# An antibody Fv against a winged helix-turn-helix regulator

The target was a winged helix-turn-helix transcriptional regulator from Nitrososphaerota, possibly a single domain of it: MQSLERGRFIENDDQKNGLLNVLADDYCRQIINQIMEEKKSAVQISQQTGIPPSTVYRKIMIMSNLKLLKTSGIISQEGKKIFLYQSKIKSVNAKFECGFINMEIIPNSFTSNL

The starting binder was an antibody Fv with a heavy and a light chain: VH: EVKLLESGPGLVQPSQTLSLTCTVSGFSLTQFRVSWVRQPPGKGLEWIAAINLDGEKGYNSALKSRLSINRDTSKSQVFLKMNSLQTEDTAIYFCTRMTLLKKKSYWGPGTMVTVSS VL: DIQMTQSPPSLSASLGDKVTITCQASQDIRKFLAWYQQKPGKAPRQLIRYASKLGLGTPSRFSGSGSGRDFSFSISNVASEDIASYYCLQALYLSTFGAGTKLEIK

This is the structural model for those sequences.
Amino acid sequence: MQSLERGRFIENDDQKNGLLNVLADDYCRQIINQIMEEKKSAVQISQQTGIPPSTVYRKIMIMSNLKLLKTSGIISQEGKKIFLYQSKIKSVNAKFECGFINMEIIPNSFTSNL
Amino acid sequence: EVKLLESGPGLVQPSQTLSLTCTVSGFSLTQFRVSWVRQPPGKGLEWIAAINLDGEKGYNSALKSRLSINRDTSKSQVFLKMNSLQTEDTAIYFCTRMTLLKKKSYWGPGTMVTVSS
Amino acid sequence: DIQMTQSPPSLSASLGDKVTITCQASQDIRKFLAWYQQKPGKAPRQLIRYASKLGLGTPSRFSGSGSGRDFSFSISNVASEDIASYYCLQALYLSTFGAGTKLEIK
């Protein structure tokens, strides 16, 4: 069995552009940092970053649509469903050459899958 | 308060199966990765296995064929099994909640396992 | 698995010295590296995280640097409480400790 020690290359230009926009966004970077090693609700993320809750929800939606987040649910003590988010990505390497972007993602898991 | 505590058999014979339990408190196993690290007497640290927030499992490749990591999230317990024990498996076994992004990692006190006939 | 080559295996220093320990990874691990201190009979303590960031309560005389494959850990103004073994740990995926460096004080 061969161990996968490197990430996955992104081929789709729309996905590359979406990811670049996420990385350029300071709020997205703060959110990803909060949910790398821990999964959190949008409320927890807002409380811990100081980002307004409405902004956190919008950024989570953007990142979820790009398939950058893993979502799960728990039931609160009050019986309310709460969504928890964790980053699927650990590292992104982007190389610009002659107008082309080559992009590698290292997943936030023991394997190289997203 | 975050705590991890290992428990195990202490003394086992070669060829038997080691079963270790890590009991955690102050955090949920569904929110943090827990790892097992061992240290033979007088030697260095060796990472051996981990279980992620979502239950994904990772193993040291040299030991993988003999290892199994599992958890019971409702009991806040992580389990490690190691088959076909040899005297070289004599070590202190730690469970730990390590981090690269937060300021503090948490370790149990370790449990000594001696493999001897 | 990613291999970590740590050197030296031991070193001896006088109080107030600066010492440097190195780790080399078998492949590019970005900055996914930590440094641990272990005193005899105790669990390891993380001193440096993410190659260069101080852990909780880590004195500023400890430092780490590097990225990719080559990493350094330094103690300036070595003190008697620094007698310990030191380990690097890669955490890109899975994890691997270096073999360790035992620090002794003259």

The site lay mostly on target loops and strands. The heavy chain's complementarity-determining regions (CDRs) met the target loop from Met36 to Lys40, the light chain met the target strand bearing Lys90 and Ser91, and both gathered around target Phe110 in another loop. Numbering is sequential along each chain and follows no antibody scheme.

Every structure and every verdict on binding here was computed, not measured. Each mutant was made from the incumbent, the best design up to that point.

## The flanks of the site

The first mutant, heavy Lys57Gln in CDR-H2, left predicted affinity about the same. Lysine and glutamine both only grazed target Phe110, which suggests that the positive charge contributed little. Light Tyr93 stopped resting against that ring, at no evident cost. The starting design remained the incumbent.

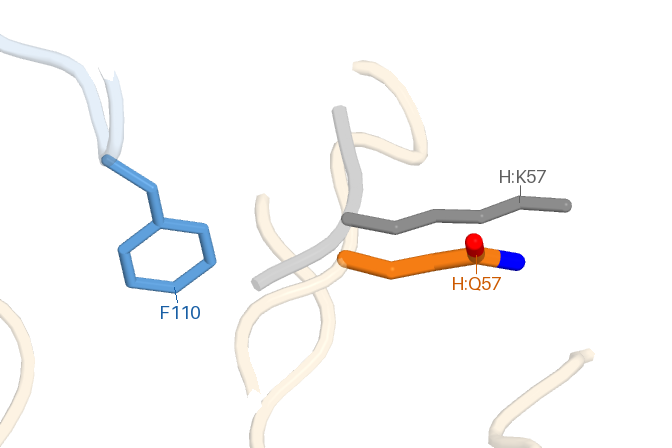
Heavy Lys57Gln is shown beside target Phe110, with the old side chain gray, the new one orange and the target blue. Throughout, dashed lines are the polar contacts of just the one model drawn; the text follows the consensus of the predictions, so the two can differ.

Heavy Thr30Asn, in CDR-H1, made no appreciable difference to predicted binding and was not kept. Both residues hydrogen-bonded to target Lys39 through their backbone, a contact that need not depend on the side chain.

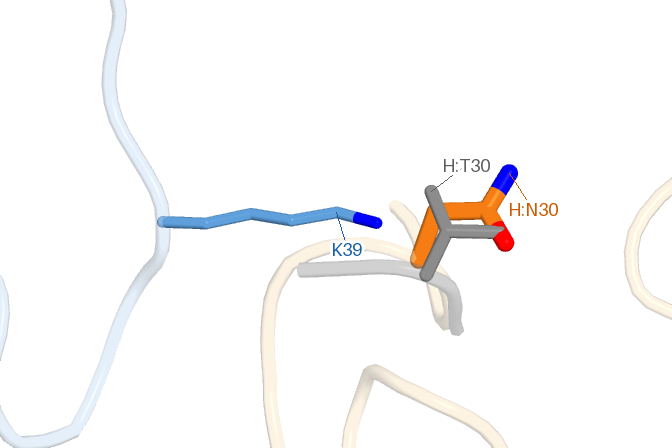
Heavy Thr30Asn is shown with target Lys39.

Heavy Thr30Asn with light Arg30Glu/Leu92Tyr brought a large predicted loss. In the incumbent, light Arg30 in CDR-L1 formed a salt bridge with target Glu104, while light Leu92 in CDR-L3 lay against target Ile106 and bonded through its backbone to target Lys90. The mutant could not be placed reliably and was discarded. Since the heavy edit had been tolerated alone, charge repulsion or the bulkier tyrosine was the likelier cause.

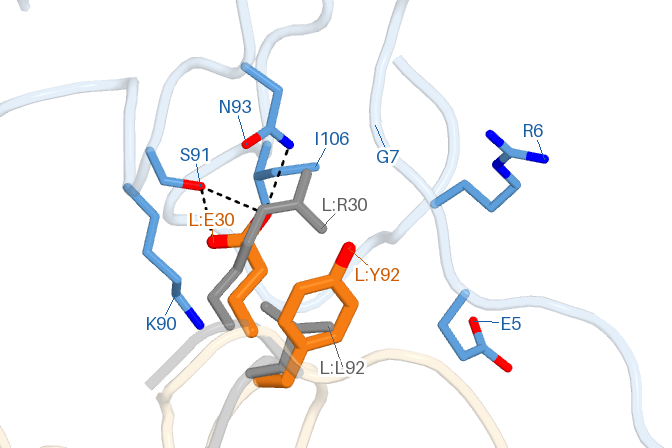
Light Leu92Tyr and Arg30Glu appear among target residues including Lys90, Ser91 and Ile106.

## Heavy CDR-H2 and CDR-H3 at the target loops

Heavy Leu53Glu/Leu100Ile was predicted to boost binding greatly and became the incumbent. Heavy Leu53, in CDR-H2, had leaned on target Glu38, Lys39 and Gln86. Glutamate stayed against Lys39 and hydrogen-bonded to Gln86, plausibly a better match for so polar a patch. In CDR-H3, isoleucine preserved the backbone bond to target Glu37. Elsewhere, heavy Gln31 gained hydrogen bonds to target Lys39 and Gln44, and light Arg30 settled against target Ile106. Neither edit was tested alone.

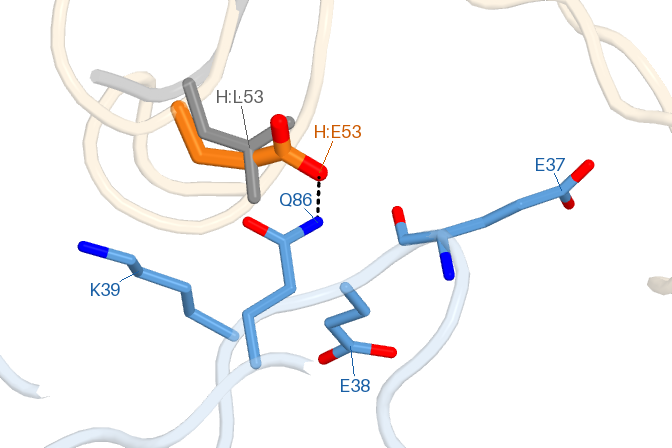
Heavy Leu53Glu is shown with target Glu37, Glu38, Lys39 and Gln86.

With heavy Glu56Ser/Ile100Val, predicted affinity was far lower, and the incumbent stood. Heavy Glu56, in CDR-H2, had lain along target Ser109 to Thr111, hydrogen-bonding to that loop's backbone and to Thr111 itself. Heavy Ile100 had bonded to target Glu37 through its backbone. No trustworthy model of the mutant complex emerged. Serine may have been too short to replace glutamate, although the valine could have contributed.

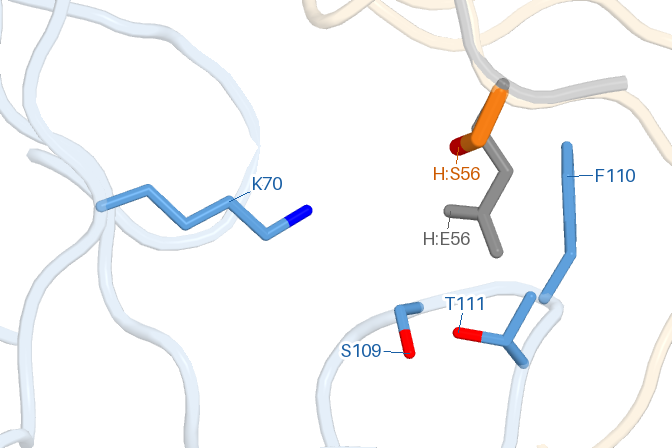
Heavy Glu56Ser is overlaid on the earlier design's pose, with target Lys70, Ser109, Phe110 and Thr111.

Heavy Glu53Leu/Lys57Thr with light Arg30Gly was predicted to diminish binding sharply and was set aside. The restored leucine touched target Glu38 and Lys39 but could not hydrogen-bond to Gln86, and heavy Gln31 lost its recently gained bonds. Glycine gave up the arginine's contact with target Ile106, while heavy position 57 went from skimming target Phe110 to skimming Leu114. A new salt bridge from heavy Asp54 to target Lys39 evidently did not compensate.

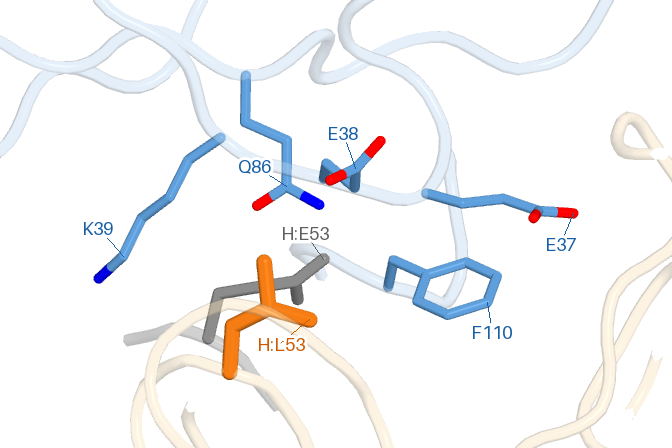
Heavy Glu53Leu appears with target Glu37, Glu38, Lys39, Gln86 and Phe110.

The CDR-H3 mutant heavy Ile100Met/Lys102Ile gave a large predicted loss and was dropped. Heavy Ile100 had supplied its backbone bond to target Glu37, and heavy Lys102 had paired with target Glu38 despite the like charge of target Lys40 nearby. The mutant's placement was too uncertain to read. Isoleucine cannot form that salt bridge, which may explain the loss, but the effect of methionine was not separated.

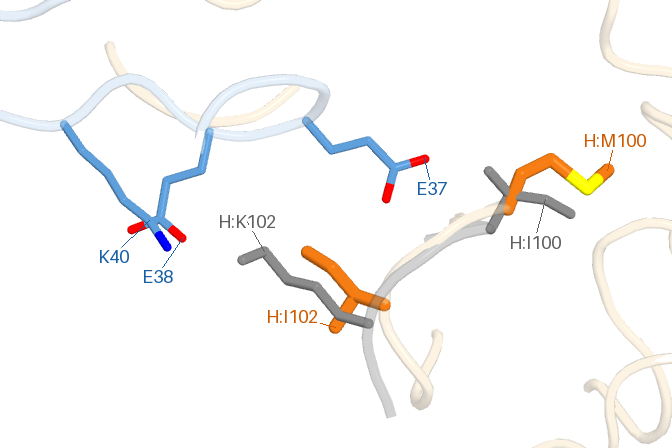
Heavy Lys102Ile and Ile100Met are shown with target Glu37, Glu38 and Lys40.

Heavy Thr30Asn/Glu53Gln/Thr99Ala produced a predicted gain and became the incumbent. Heavy Asn30 rested on target Ile74, which threonine had only brushed. Heavy Gln53 kept the bond to target Gln86 and added one to the backbone of target Glu37, as an amide can donate hydrogen bonds where a carboxylate cannot. Heavy Ala99 gave up threonine's bond to target Glu37, but the backbone of heavy Lys102 gained one. The credit belongs to the combination.

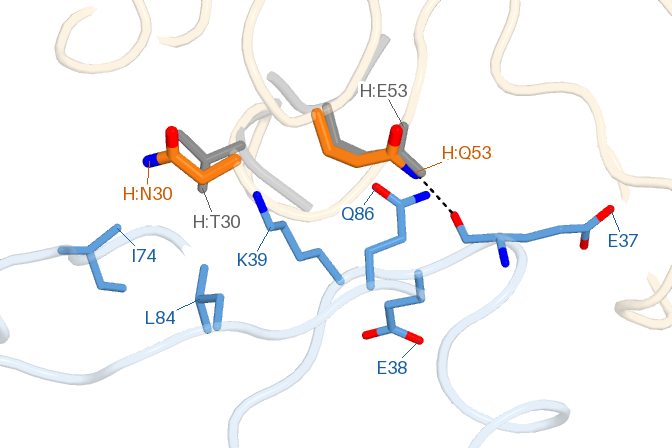
Heavy Glu53Gln and Thr30Asn appear with target residues including Glu37, Lys39, Ile74 and Gln86.

## Around target Phe110

Heavy Arg33Lys/Lys57Gln left predicted binding essentially unchanged and was not adopted. At heavy position 33, in CDR-H1, lysine lay against target Phe110 as arginine had, while position 57 still hardly reached the ring. Heavy Glu56 lost a salt bridge that it made to target Lys70 in the incumbent.

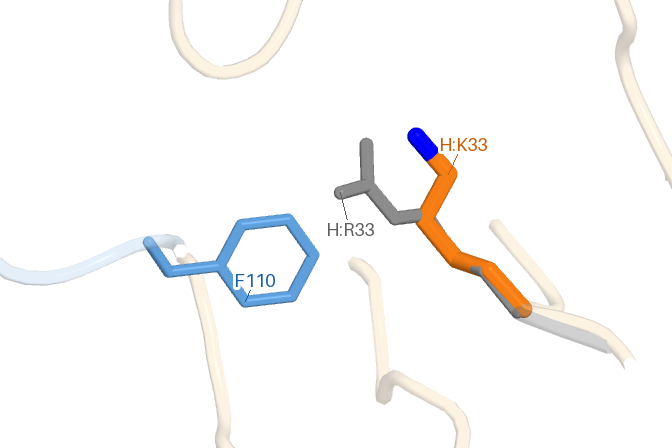
Heavy Arg33Lys is shown beside target Phe110.

For heavy Arg33Lys alone, predicted affinity was again level, so the incumbent stayed. The contact with target Phe110 persisted, suggesting that either long, positive side chain suited the aromatic ring. Heavy Asp54 gained a salt bridge to target Lys39, and heavy Gln53 lost its packing against target Gln86.

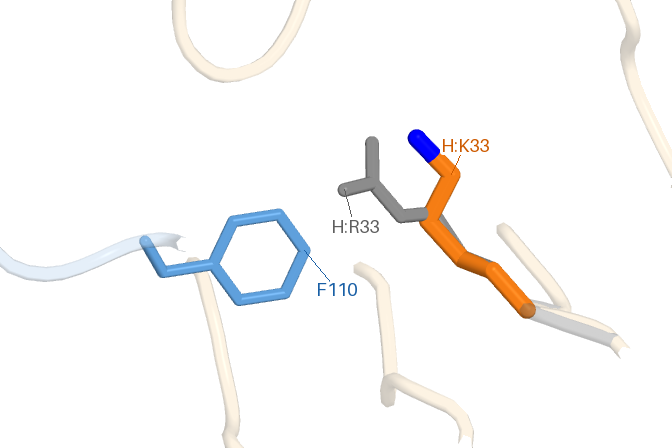
Target Phe110 is drawn with heavy Arg33Lys.

Pairing heavy Arg33Lys with light Lys31Arg yielded neither a clear predicted gain nor a loss, and neither edit was kept. Light position 31, in CDR-L1, had no consistent target contact with either side chain. Heavy Lys33 again met target Phe110, and the bridge from heavy Glu56 to target Lys70 again seemed dispensable.

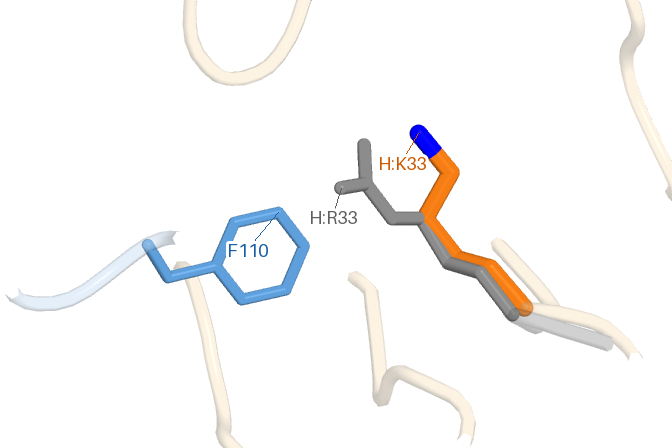
The heavy Arg33Lys edit appears next to target Phe110.

Heavy Asn30Asp/Glu56Gln with light Asp28Asn was predicted to diminish binding and was rejected. Heavy Asp30 still touched target Ile74. Heavy Gln56 held on to target Phe110 but lost glutamate's contacts with target Lys70, Ser109 and Thr111, while light Asn28 let go of target Leu4. Light Arg30 regained its bridge to target Glu104. A looser hold on the Phe110 loop would fit both this mutant and the earlier serine one, though neither isolated heavy position 56.

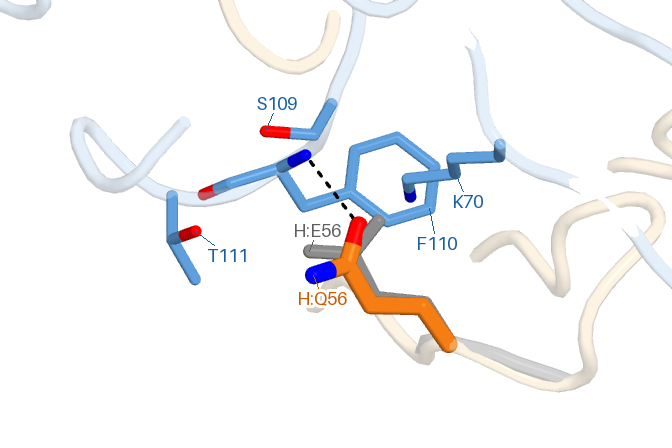
Heavy Glu56Gln is shown with target Lys70, Ser109, Phe110 and Thr111.

## The CDR1 loops and the edge of CDR-H2

Heavy Asn30Thr/Gln31Ser with light Arg30Gly had much lower predicted affinity and was not retained. In the incumbent, heavy Asn30 touched target Ile74, and heavy Gln31 hydrogen-bonded to target Gln44 and the Lys39 backbone. Light Arg30 lay against target Leu4 and bonded to target Ser91. The shorter replacements may have failed to reach these partners, but the modelled complex was too unreliable to tell.

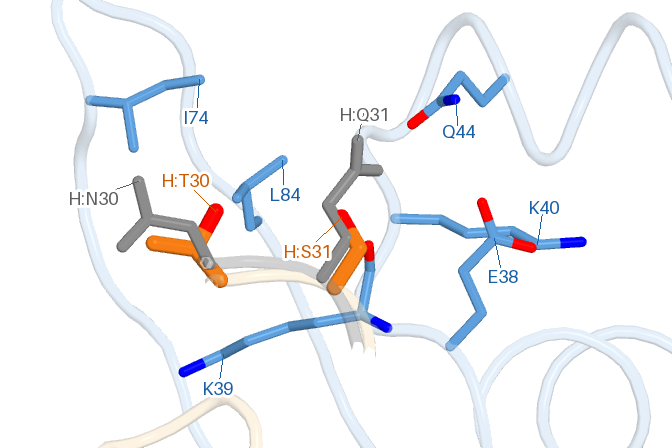
Heavy Gln31Ser and Asn30Thr are overlaid on the earlier design's pose, with target residues including Lys39, Gln44 and Ile74.

Heavy Lys57Thr alone was predicted to boost binding and became the incumbent. Threonine, like lysine, only grazed target Phe110, so its own contacts do not explain the gain. Light Tyr93 left target Arg6 and gained packing against target Ile106, Pro107 and Thr111, while heavy Glu56 lost its bond to the target Thr111 backbone. Because glutamine here had been neutral, an indirect effect of threonine's shape seems likelier than simple removal of charge. In the earlier mutant carrying this edit, the accompanying edits may have masked any benefit.

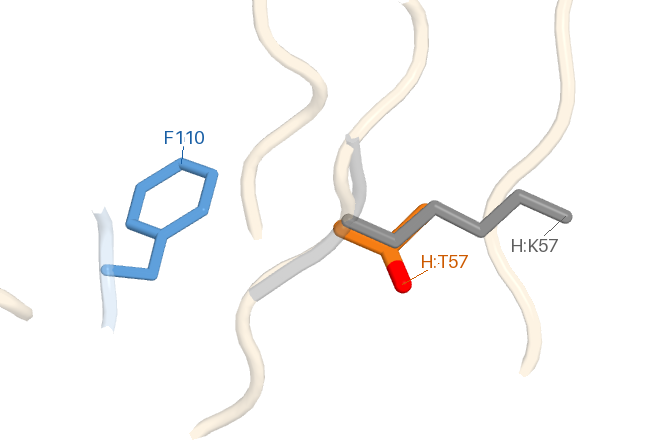
Heavy Lys57Thr is shown beside target Phe110.

Heavy Gln31Lys with light Phe32Tyr resulted in a predicted loss, leaving the incumbent in place. Heavy Lys31 kept the backbone-to-backbone bond with target Lys39 and a bond to Gln44, and it reached target Leu84. However, it lost glutamine's packing and side-chain bond at Lys39. Light Tyr32 added a bond to the target Lys90 backbone but no longer lay against Ser91, and light Tyr93 came off target Ile106. Either edit could have been responsible.

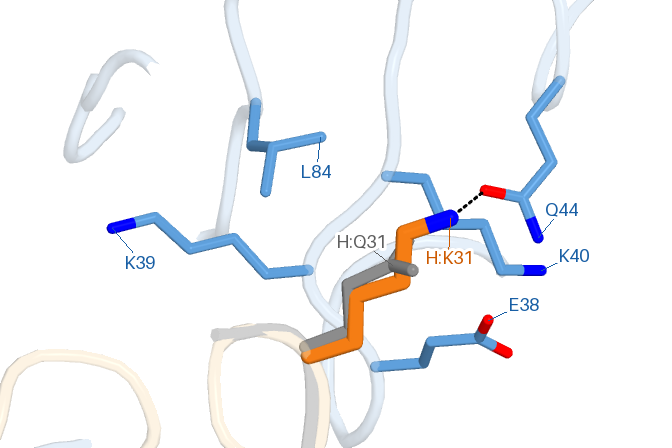
Heavy Gln31Lys appears with target Glu38, Lys39, Lys40, Gln44 and Leu84.

## The whole interface

The best design carried heavy Thr30Asn/Leu53Gln/Lys57Thr/Thr99Ala/Leu100Ile and an unchanged light chain, with predicted affinity far higher than at the start: VH: EVKLLESGPGLVQPSQTLSLTCTVSGFSLNQFRVSWVRQPPGKGLEWIAAINQDGETGYNSALKSRLSINRDTSKSQVFLKMNSLQTEDTAIYFCTRMAILKKKSYWGPGTMVTVSS VL: DIQMTQSPPSLSASLGDKVTITCQASQDIRKFLAWYQQKPGKAPRQLIRYASKLGLGTPSRFSGSGSGRDFSFSISNVASEDIASYYCLQALYLSTFGAGTKLEIK

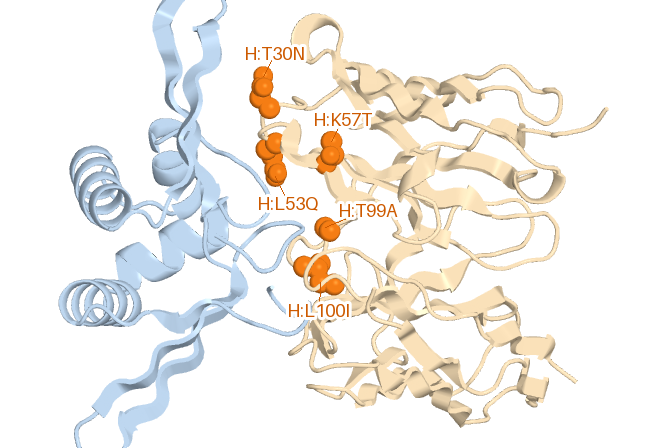
The final complex is shown with the target pale blue, the binder pale orange and the side chains that differ from the start as orange spheres.

Around target Glu37 to Lys39, the predictions favored polar side chains able to reach hydrogen-bond partners: glutamine at heavy 31 and 53, and lysine at heavy 102 opposite target Glu38. Backbone bonds from CDR-H3 and the contact of heavy Asn30 with target Ile74 completed this side. Around target Phe110, they favored glutamate at heavy 56 and threonine at heavy 57, the only edit to give a predicted gain alone. Arginine and lysine served about equally at heavy 33. Light Tyr93 and Leu94 also lined the ring but were never varied.

On the light chain, the predictions favored keeping Arg30, Phe32 and Leu92 against the target strands. They disfavored mutants that replaced these residues, changed heavy Gln31 or Glu56, or put a hydrophobic side chain at heavy 53 or 102. All of those losses came from combined edits, so the warning at any single position remains an inference.